Biochemist: Which surface of the target does this nanobody cover? The target is a serine hydrolase from Conchiformibius steedae: MPMFDDGATLLLLDDAAQSQEWMRLWARAYPETWYGCVDAADGLARMQEACAKSHGDLAVVAQGGAAAAVVSWWNNADWRTQQRTKAVIVCAPDDYQHCLQTVRFSCRTAWVCRADHAEIWRSDAEAAGARVLIPAPADAPQARGQWHWGMQLLAEMLDYG

The starting nanobody, numbered sequentially rather than by an antibody scheme, is: EVQLLESGGGLVQPGGSLRLSCAASGRTFGISVMAWFRQAPGKERELVSEINIYGRIKYADSVKGRFTISRDNSKNTLYLQMNSLKPEDTAVYYCNAITILRAILTEYWGQGTLVTVSS

Modelled complex:
Amino acid sequence: MPMFDDGATLLLLDDAAQSQEWMRLWARAYPETWYGCVDAADGLARMQEACAKSHGDLAVVAQGGAAAAVVSWWNNADWRTQQRTKAVIVCAPDDYQHCLQTVRFSCRTAWVCRADHAEIWRSDAEAAGARVLIPAPADAPQARGQWHWGMQLLAEMLDYG
Amino acid sequence: EVQLLESGGGLVQPGGSLRLSCAASGRTFGISVMAWFRQAPGKERELVSEINIYGRIKYADSVKGRFTISRDNSKNTLYLQMNSLKPEDTAVYYCNAITILRAILTEYWGQGTLVTVSS
Repeated sequence: MPMFDDGATLLLLDDAAQSQEWMRLWARAYPETWYGCVDAADGLARMQEACAKSHGDLAVVAQGGAAAAVVSWWNNADWRTQQRTKAVIVCAPDDYQHCLQTVRFSCRTAWVCRADHAEIWRSDAEAAGARVLIPAPADAPQARGQWHWGMQLLAEMLDYG
Repeated sequence: EVQLLESGGGLVQPGGSLRLSCAASGRTFGISVMAWFRQAPGKERELVSEINIYGRIKYADSVKGRFTISRDNSKNTLYLQMNSLKPEDTAVYYCNAITILRAILTEYWGQGTLVTVSS
């Protein structure tokens, strides 16, 4: 199955405090990726460097504490970088963060939440232009495993079928 | 499905060389990302080298310049040439494959082959 055959790059931002096996697996499995475990001190700069080294379209997938880095990056990206970005998927951190109150995504954006935490994010996520998605427990991202539902979501957001 | 069988491990003196082979069975070898991992006693399993379906290669910093990964799709075989071996290279070496087919990621592991680098 072709993914990113048009030269797109998948940026994978993992939480430096709690990295996930599925993100490392995706980084190995997709043909054009950048993977980083990021924290508050270096996330923006590392994303800027990764974008500068890539060509073509971008898709961004982040989880946990990396969410703030994605928002900071979006707010600091020029319009060309924003136009290259075709999808953003964030697996929401467990703890609420105020990061979404100043951002507006102009691309297809999914904020993937646990059911018991979706409502703490919903107002902010929707105001930022993101859709709140609540996968069933069997489809939720887990620290171990492959997160196939997320792979299907990514494919749908990129119109790969 | 993919089954992976490593061979080529053994005892070697420091500075020596070994070539590991991983024979793969199944139809998906050519669309798999292939890798070598290793696990030393008391340590976590770590990536040694990886080659994707387009031939792009990654190495762990600790083995760059000494190890070479390659694959032969016509023989369904992954290789690891290990030169200038050091005692810290002592580990069980595992062949690994990842395949995405119809948005399903499947990971396969071999049983491992022991490499001991000792005087």

Structural biologist: It covers a largely helical patch, spanning target L25 to E32 and Q146 to M151. Binder E50 and E107 form salt bridges with target R28, and N96 hydrogen-bonds to it, while the CDR3 side chains I98, I100 and L105 gather around target A29. All structures and binding outcomes here are predicted, not measured.

Biochemist: Is E50->W with R56->H and L105->H an upgrade over the starting baseline?

Structural biologist: No, it's predicted to be a large downgrade. The CDR2 mutations give up salt bridges to target R28 and E32, and polar histidine replaces a leucine lying against target L25, A29, Q146 and M151. No reliable pose emerges, and any of these changes could be responsible.

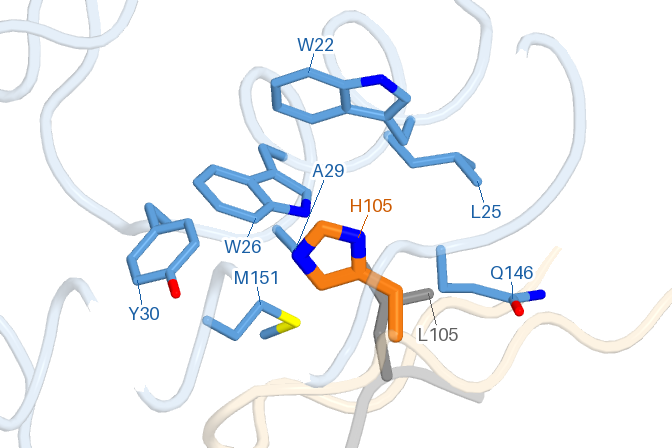
L105->H is laid onto the earlier pose near target L25, A29 and M151, with the old side chain gray, the new orange and target residues blue. In every panel, a dashed line is a polar contact in that particular model; the description keeps to bonds found in a majority of the models.

Biochemist: True or false: N52->S with I104->V would boost affinity.

Structural biologist: False; predicted affinity goes down. Binder N52 only grazes target P31, while I104 rests on target H148. Shorter side chains might lose those contacts, but the complex is too uncertain to tell.

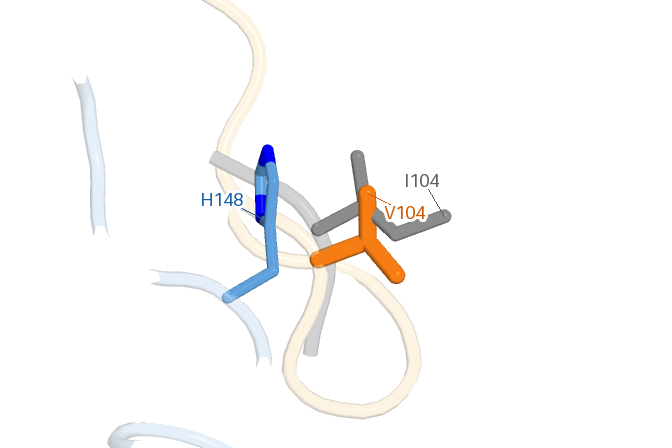
I104->V is shown beside target H148.

Biochemist: Might the design with N96->R and E107->D bind more poorly?

Structural biologist: Yes, much poorer binding is expected, with no dependable pose. Both original residues hold target R28. Arginine would put a positive charge beside it, and the shorter aspartate may not reach far enough for the salt bridge.

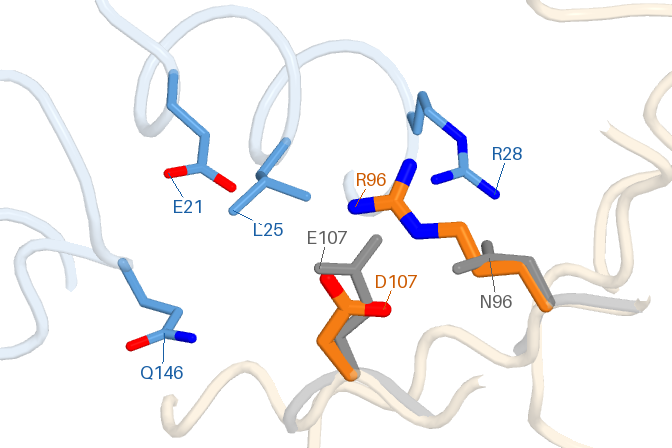
N96->R and E107->D are laid onto the earlier pose near target E21, L25 and R28.

Biochemist: Does combining I98->V, L101->F and A103->L improve or spoil binding?

Structural biologist: It improves predicted binding, so this becomes the baseline. Where alanine hardly reaches the target, L103 packs against target A155 and makes a backbone hydrogen bond to H148, while binder L105 loses its own to H148. V98 keeps target A29 but leaves R28, and position 101 makes no lasting contact either way. The added packing at 103 is a plausible cause, though it isn't isolated.

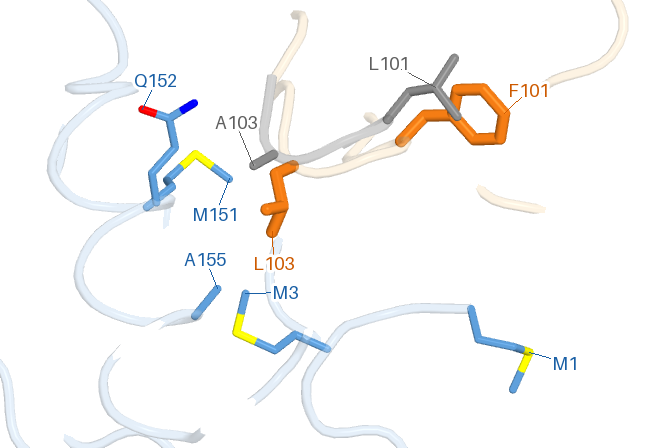
A103->L and L101->F are shown with target M151, Q152 and A155.

Biochemist: Is Y54->W an upgrade over that baseline?

Structural biologist: No, it's a steep downgrade in the predictions. This CDR2 tyrosine lies against target P31. Tryptophan yields no trustworthy pose, perhaps because its double ring is too bulky there.

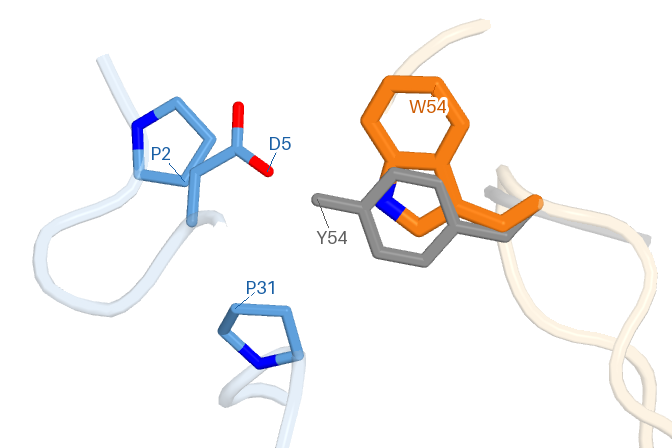
Y54->W is shown near target P2, D5 and P31.

Biochemist: True or false: A35->L, I100->V and L105->G together would raise affinity.

Structural biologist: False; computed affinity falls sharply, and the binder's placement is unresolved. Glycine removes the side chain covering target L25, W26, A29, Q146 and M151. Valine trims the one touching target A29, Y30 and M151, and leucine at CDR1 position 35 could crowd target R28.

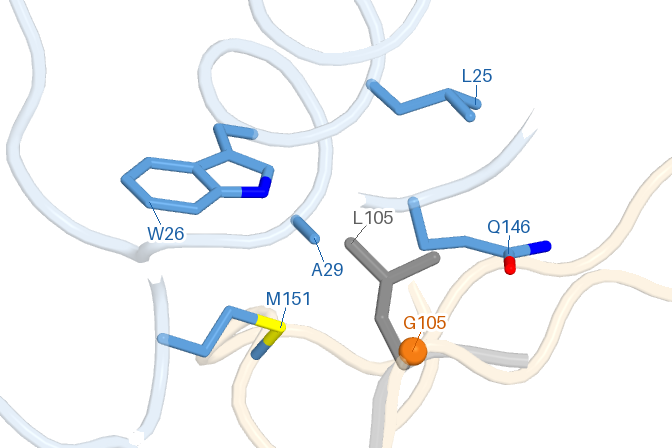
L105->G is laid onto the earlier pose by target L25, W26, A29 and M151.

Biochemist: Might L103->P weaken binding?

Structural biologist: Yes, far weaker binding is expected. Proline lacks leucine's reach toward target A155, restricts the loop and has no backbone NH, which could disrupt the hydrogen bond to target H148. Without a reliable pose, that remains inference.

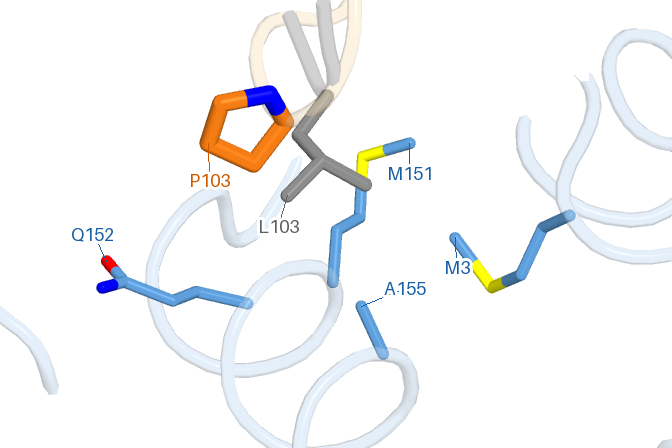
L103->P is shown near target M151, Q152 and A155.

Biochemist: Does N52->T with I104->L tend to help or harm?

Structural biologist: It harms predicted binding badly, leaving no convincing complex. In the baseline, these residues only brush target P31 and H148 respectively, so the contacts don't explain so large a loss.

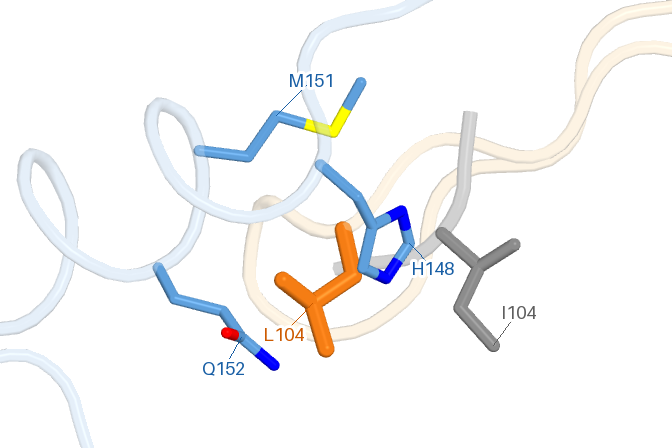
I104->L is shown with target H148, M151 and Q152.

Biochemist: Is A35->S with E50->Q and Y54->F a step up?

Structural biologist: No, it's modelled as a step down. S35 still skims target R28 and F54 still meets P31. Neutral Q50 touches R28 without the salt bridge, and binder N96 loses its hydrogen bond there too. Binder I100 also leaves target A29 and M151, although V33 gains A29 and L103 gains Y30. A looser hold on R28 may contribute.

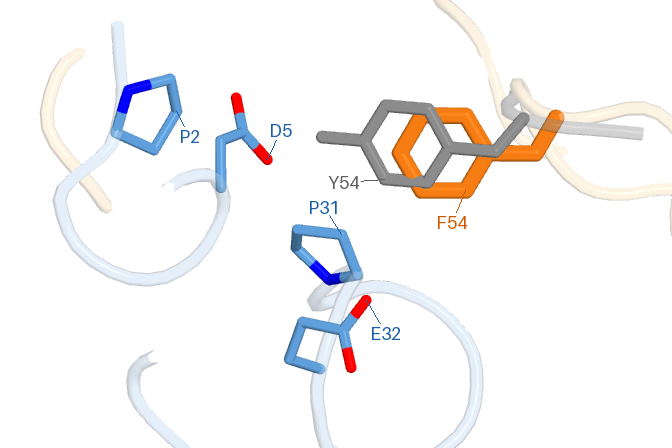
Y54->F is shown beside target P31 and E32.

Biochemist: True or false: L105->S would strengthen binding.

Structural biologist: False; predicted affinity drops a long way, with no settled pose. This isolates position 105. Small, polar serine presumably cannot cover the hydrophobic patch around target L25, W26, A29 and M151 as leucine does.

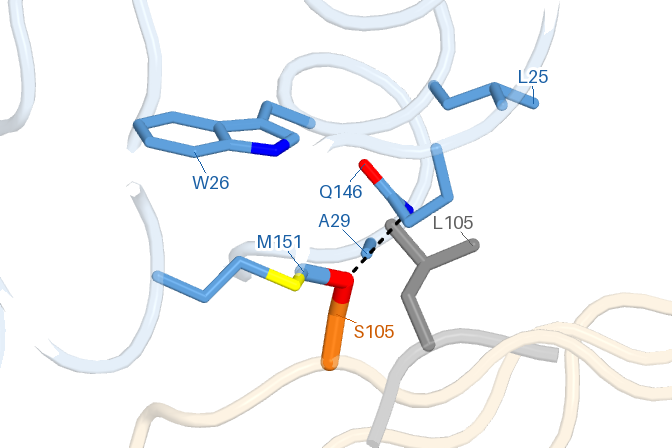
L105->S is shown among target L25, W26, A29 and M151.

Biochemist: Might V98->I with L103->G and I104->T bind less well?

Structural biologist: No, predicted binding is similar, and the baseline stays. G103 loses the packing on target A155 but keeps the backbone hydrogen bond to H148. Meanwhile I98 regains target R28, T104 hydrogen-bonds to H148, and binder N52 bonds to the backbone of target P31. These gains may offset the missing leucine.

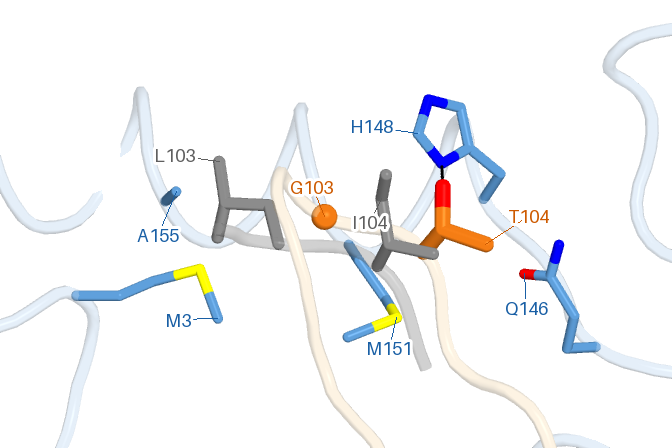
L103->G and I104->T are shown with target H148, M151 and A155.

Biochemist: Does I100->L improve or spoil binding?

Structural biologist: It greatly improves predicted binding and joins the baseline. Isoleucine touches target A29, Y30 and M151, whereas leucine touches Y30 and P31. Binder S32 gains a hydrogen bond to the backbone of target A29, V33 packs against A29, and V98 reaches L25, although L105 leaves L25 and Q146. Moving the side chain's branch outward may let CDR1 settle closer.

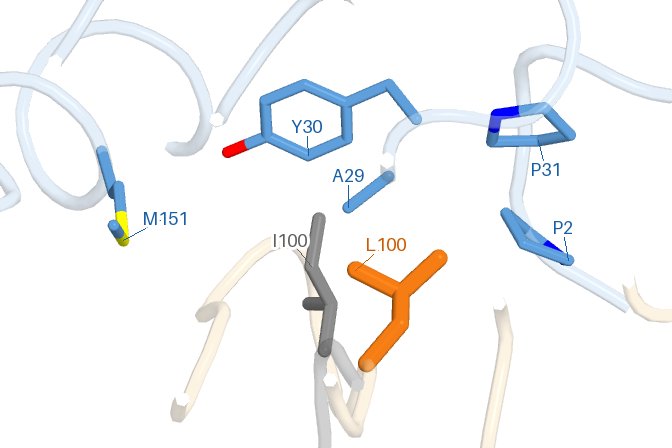
I100->L is shown by target A29, Y30, P31 and M151.

Biochemist: Is L100->F with I104->L an upgrade on that?

Structural biologist: No, it's a large predicted downgrade with no credible pose. Phenylalanine may be too big against target Y30 and P31. Binder I104 now packs against target H148, M151 and Q152, so reshaping it could also be costly.

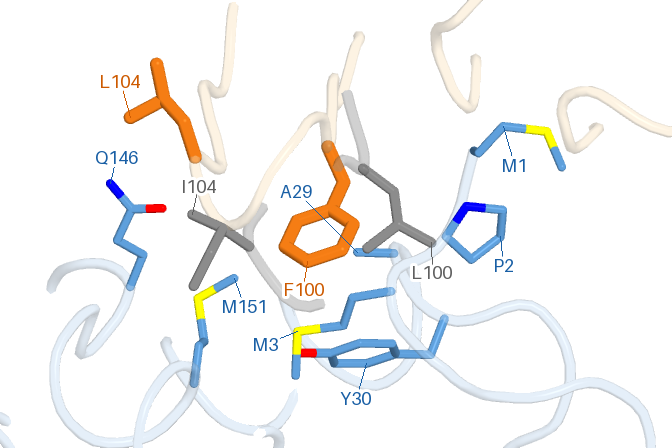
L100->F and I104->L are shown near target A29, Y30 and M151.

Biochemist: True or false: Y54->L with I104->R would boost affinity.

Structural biologist: False; modelled affinity falls steeply. L54 still touches target P31, but R104 keeps none of isoleucine's packing. The binder shifts, gaining contacts from L100 to target A29 and L105 to Q146, while losing those from S32 and V33 to A29 and V98 to L25. A long, charged side chain may suit 104 poorly, though both mutations could matter.

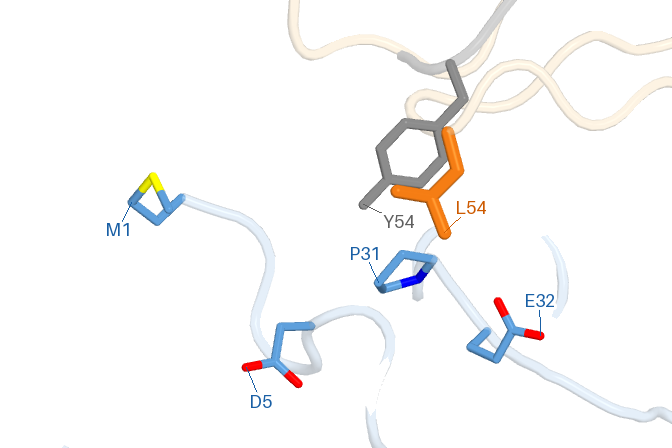
Y54->L is shown beside target P31 and E32.

Biochemist: Might V33->S with I104->L and L105->G bind more poorly?

Structural biologist: Yes, far poorer binding is expected, and no pose is dependable. Serine replaces a nonpolar contact with target A29, leucine reshapes the one with H148, M151 and Q152, and glycine strips the packing from W26, A29, Y30 and M151. Given the serine result at 105, losing that leucine could be enough.

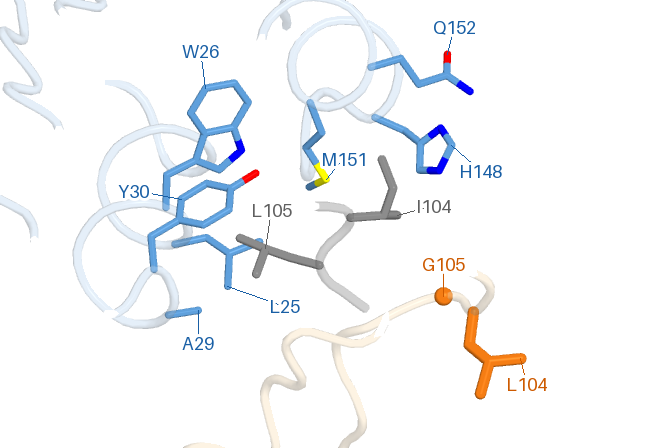
L105->G and I104->L are laid onto the earlier pose near target W26, A29, H148 and M151.

Biochemist: Does Y54->H with V98->I tend to help or harm?

Structural biologist: It helps predicted binding, and both mutations are kept. H54 retains target P31 and adds a hydrogen bond to E32, while I98 keeps A29 and trades L25 for R28. Binder L105 recovers target L25 and Q146 but leaves Y30, and V33 leaves A29. Either mutation could supply the gain.

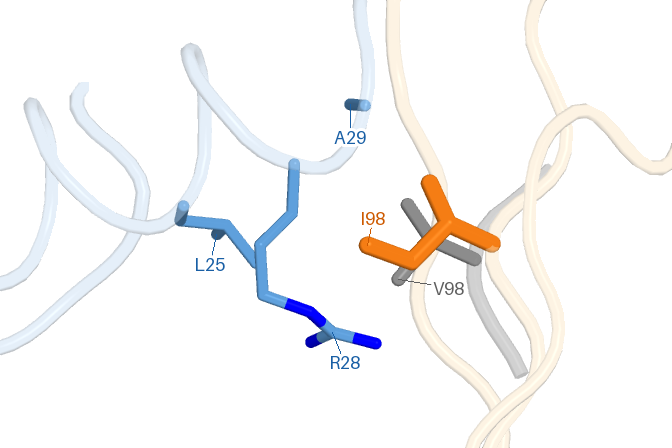
V98->I is shown with target L25, R28 and A29.

Biochemist: Which design is best overall?

Structural biologist: That one, predicted to bind far better than the start. It carries Y54->H, I100->L, L101->F and A103->L, with isoleucine restored at 98: EVQLLESGGGLVQPGGSLRLSCAASGRTFGISVMAWFRQAPGKERELVSEINIHGRIKYADSVKGRFTISRDNSKNTLYLQMNSLKPEDTAVYYCNAITLFRLILTEYWGQGTLVTVSS

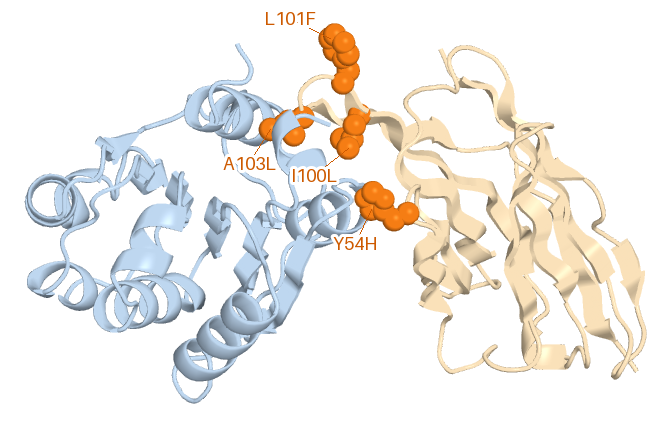
The final complex shows the target in pale blue and the binder in pale orange, with side chains that differ from the start as orange spheres.

Biochemist: What does this target want from a binder?

Structural biologist: The predictions favor surrounding target R28 with acidic E50 and E107, hydrogen-bonding N96, and nonpolar F37 and I98. They also favor aliphatic CDR3 side chains: L100 against target A29 and Y30, L105 over L25, W26, A29 and M151, and I104 against H148, M151 and Q152. Binder L103 ends up among target F4, Y30, L154, A155 and Y160, though glycine is tolerated in one combination. At 54, a compact polar ring can serve both target P31 and E32.

They argue most directly against tryptophan at 54, proline at 103 and serine at 105. Less certainly, since those mutations come in combinations, they disfavor disturbing the polar partners of target R28 or putting leucine, valine or arginine at 104.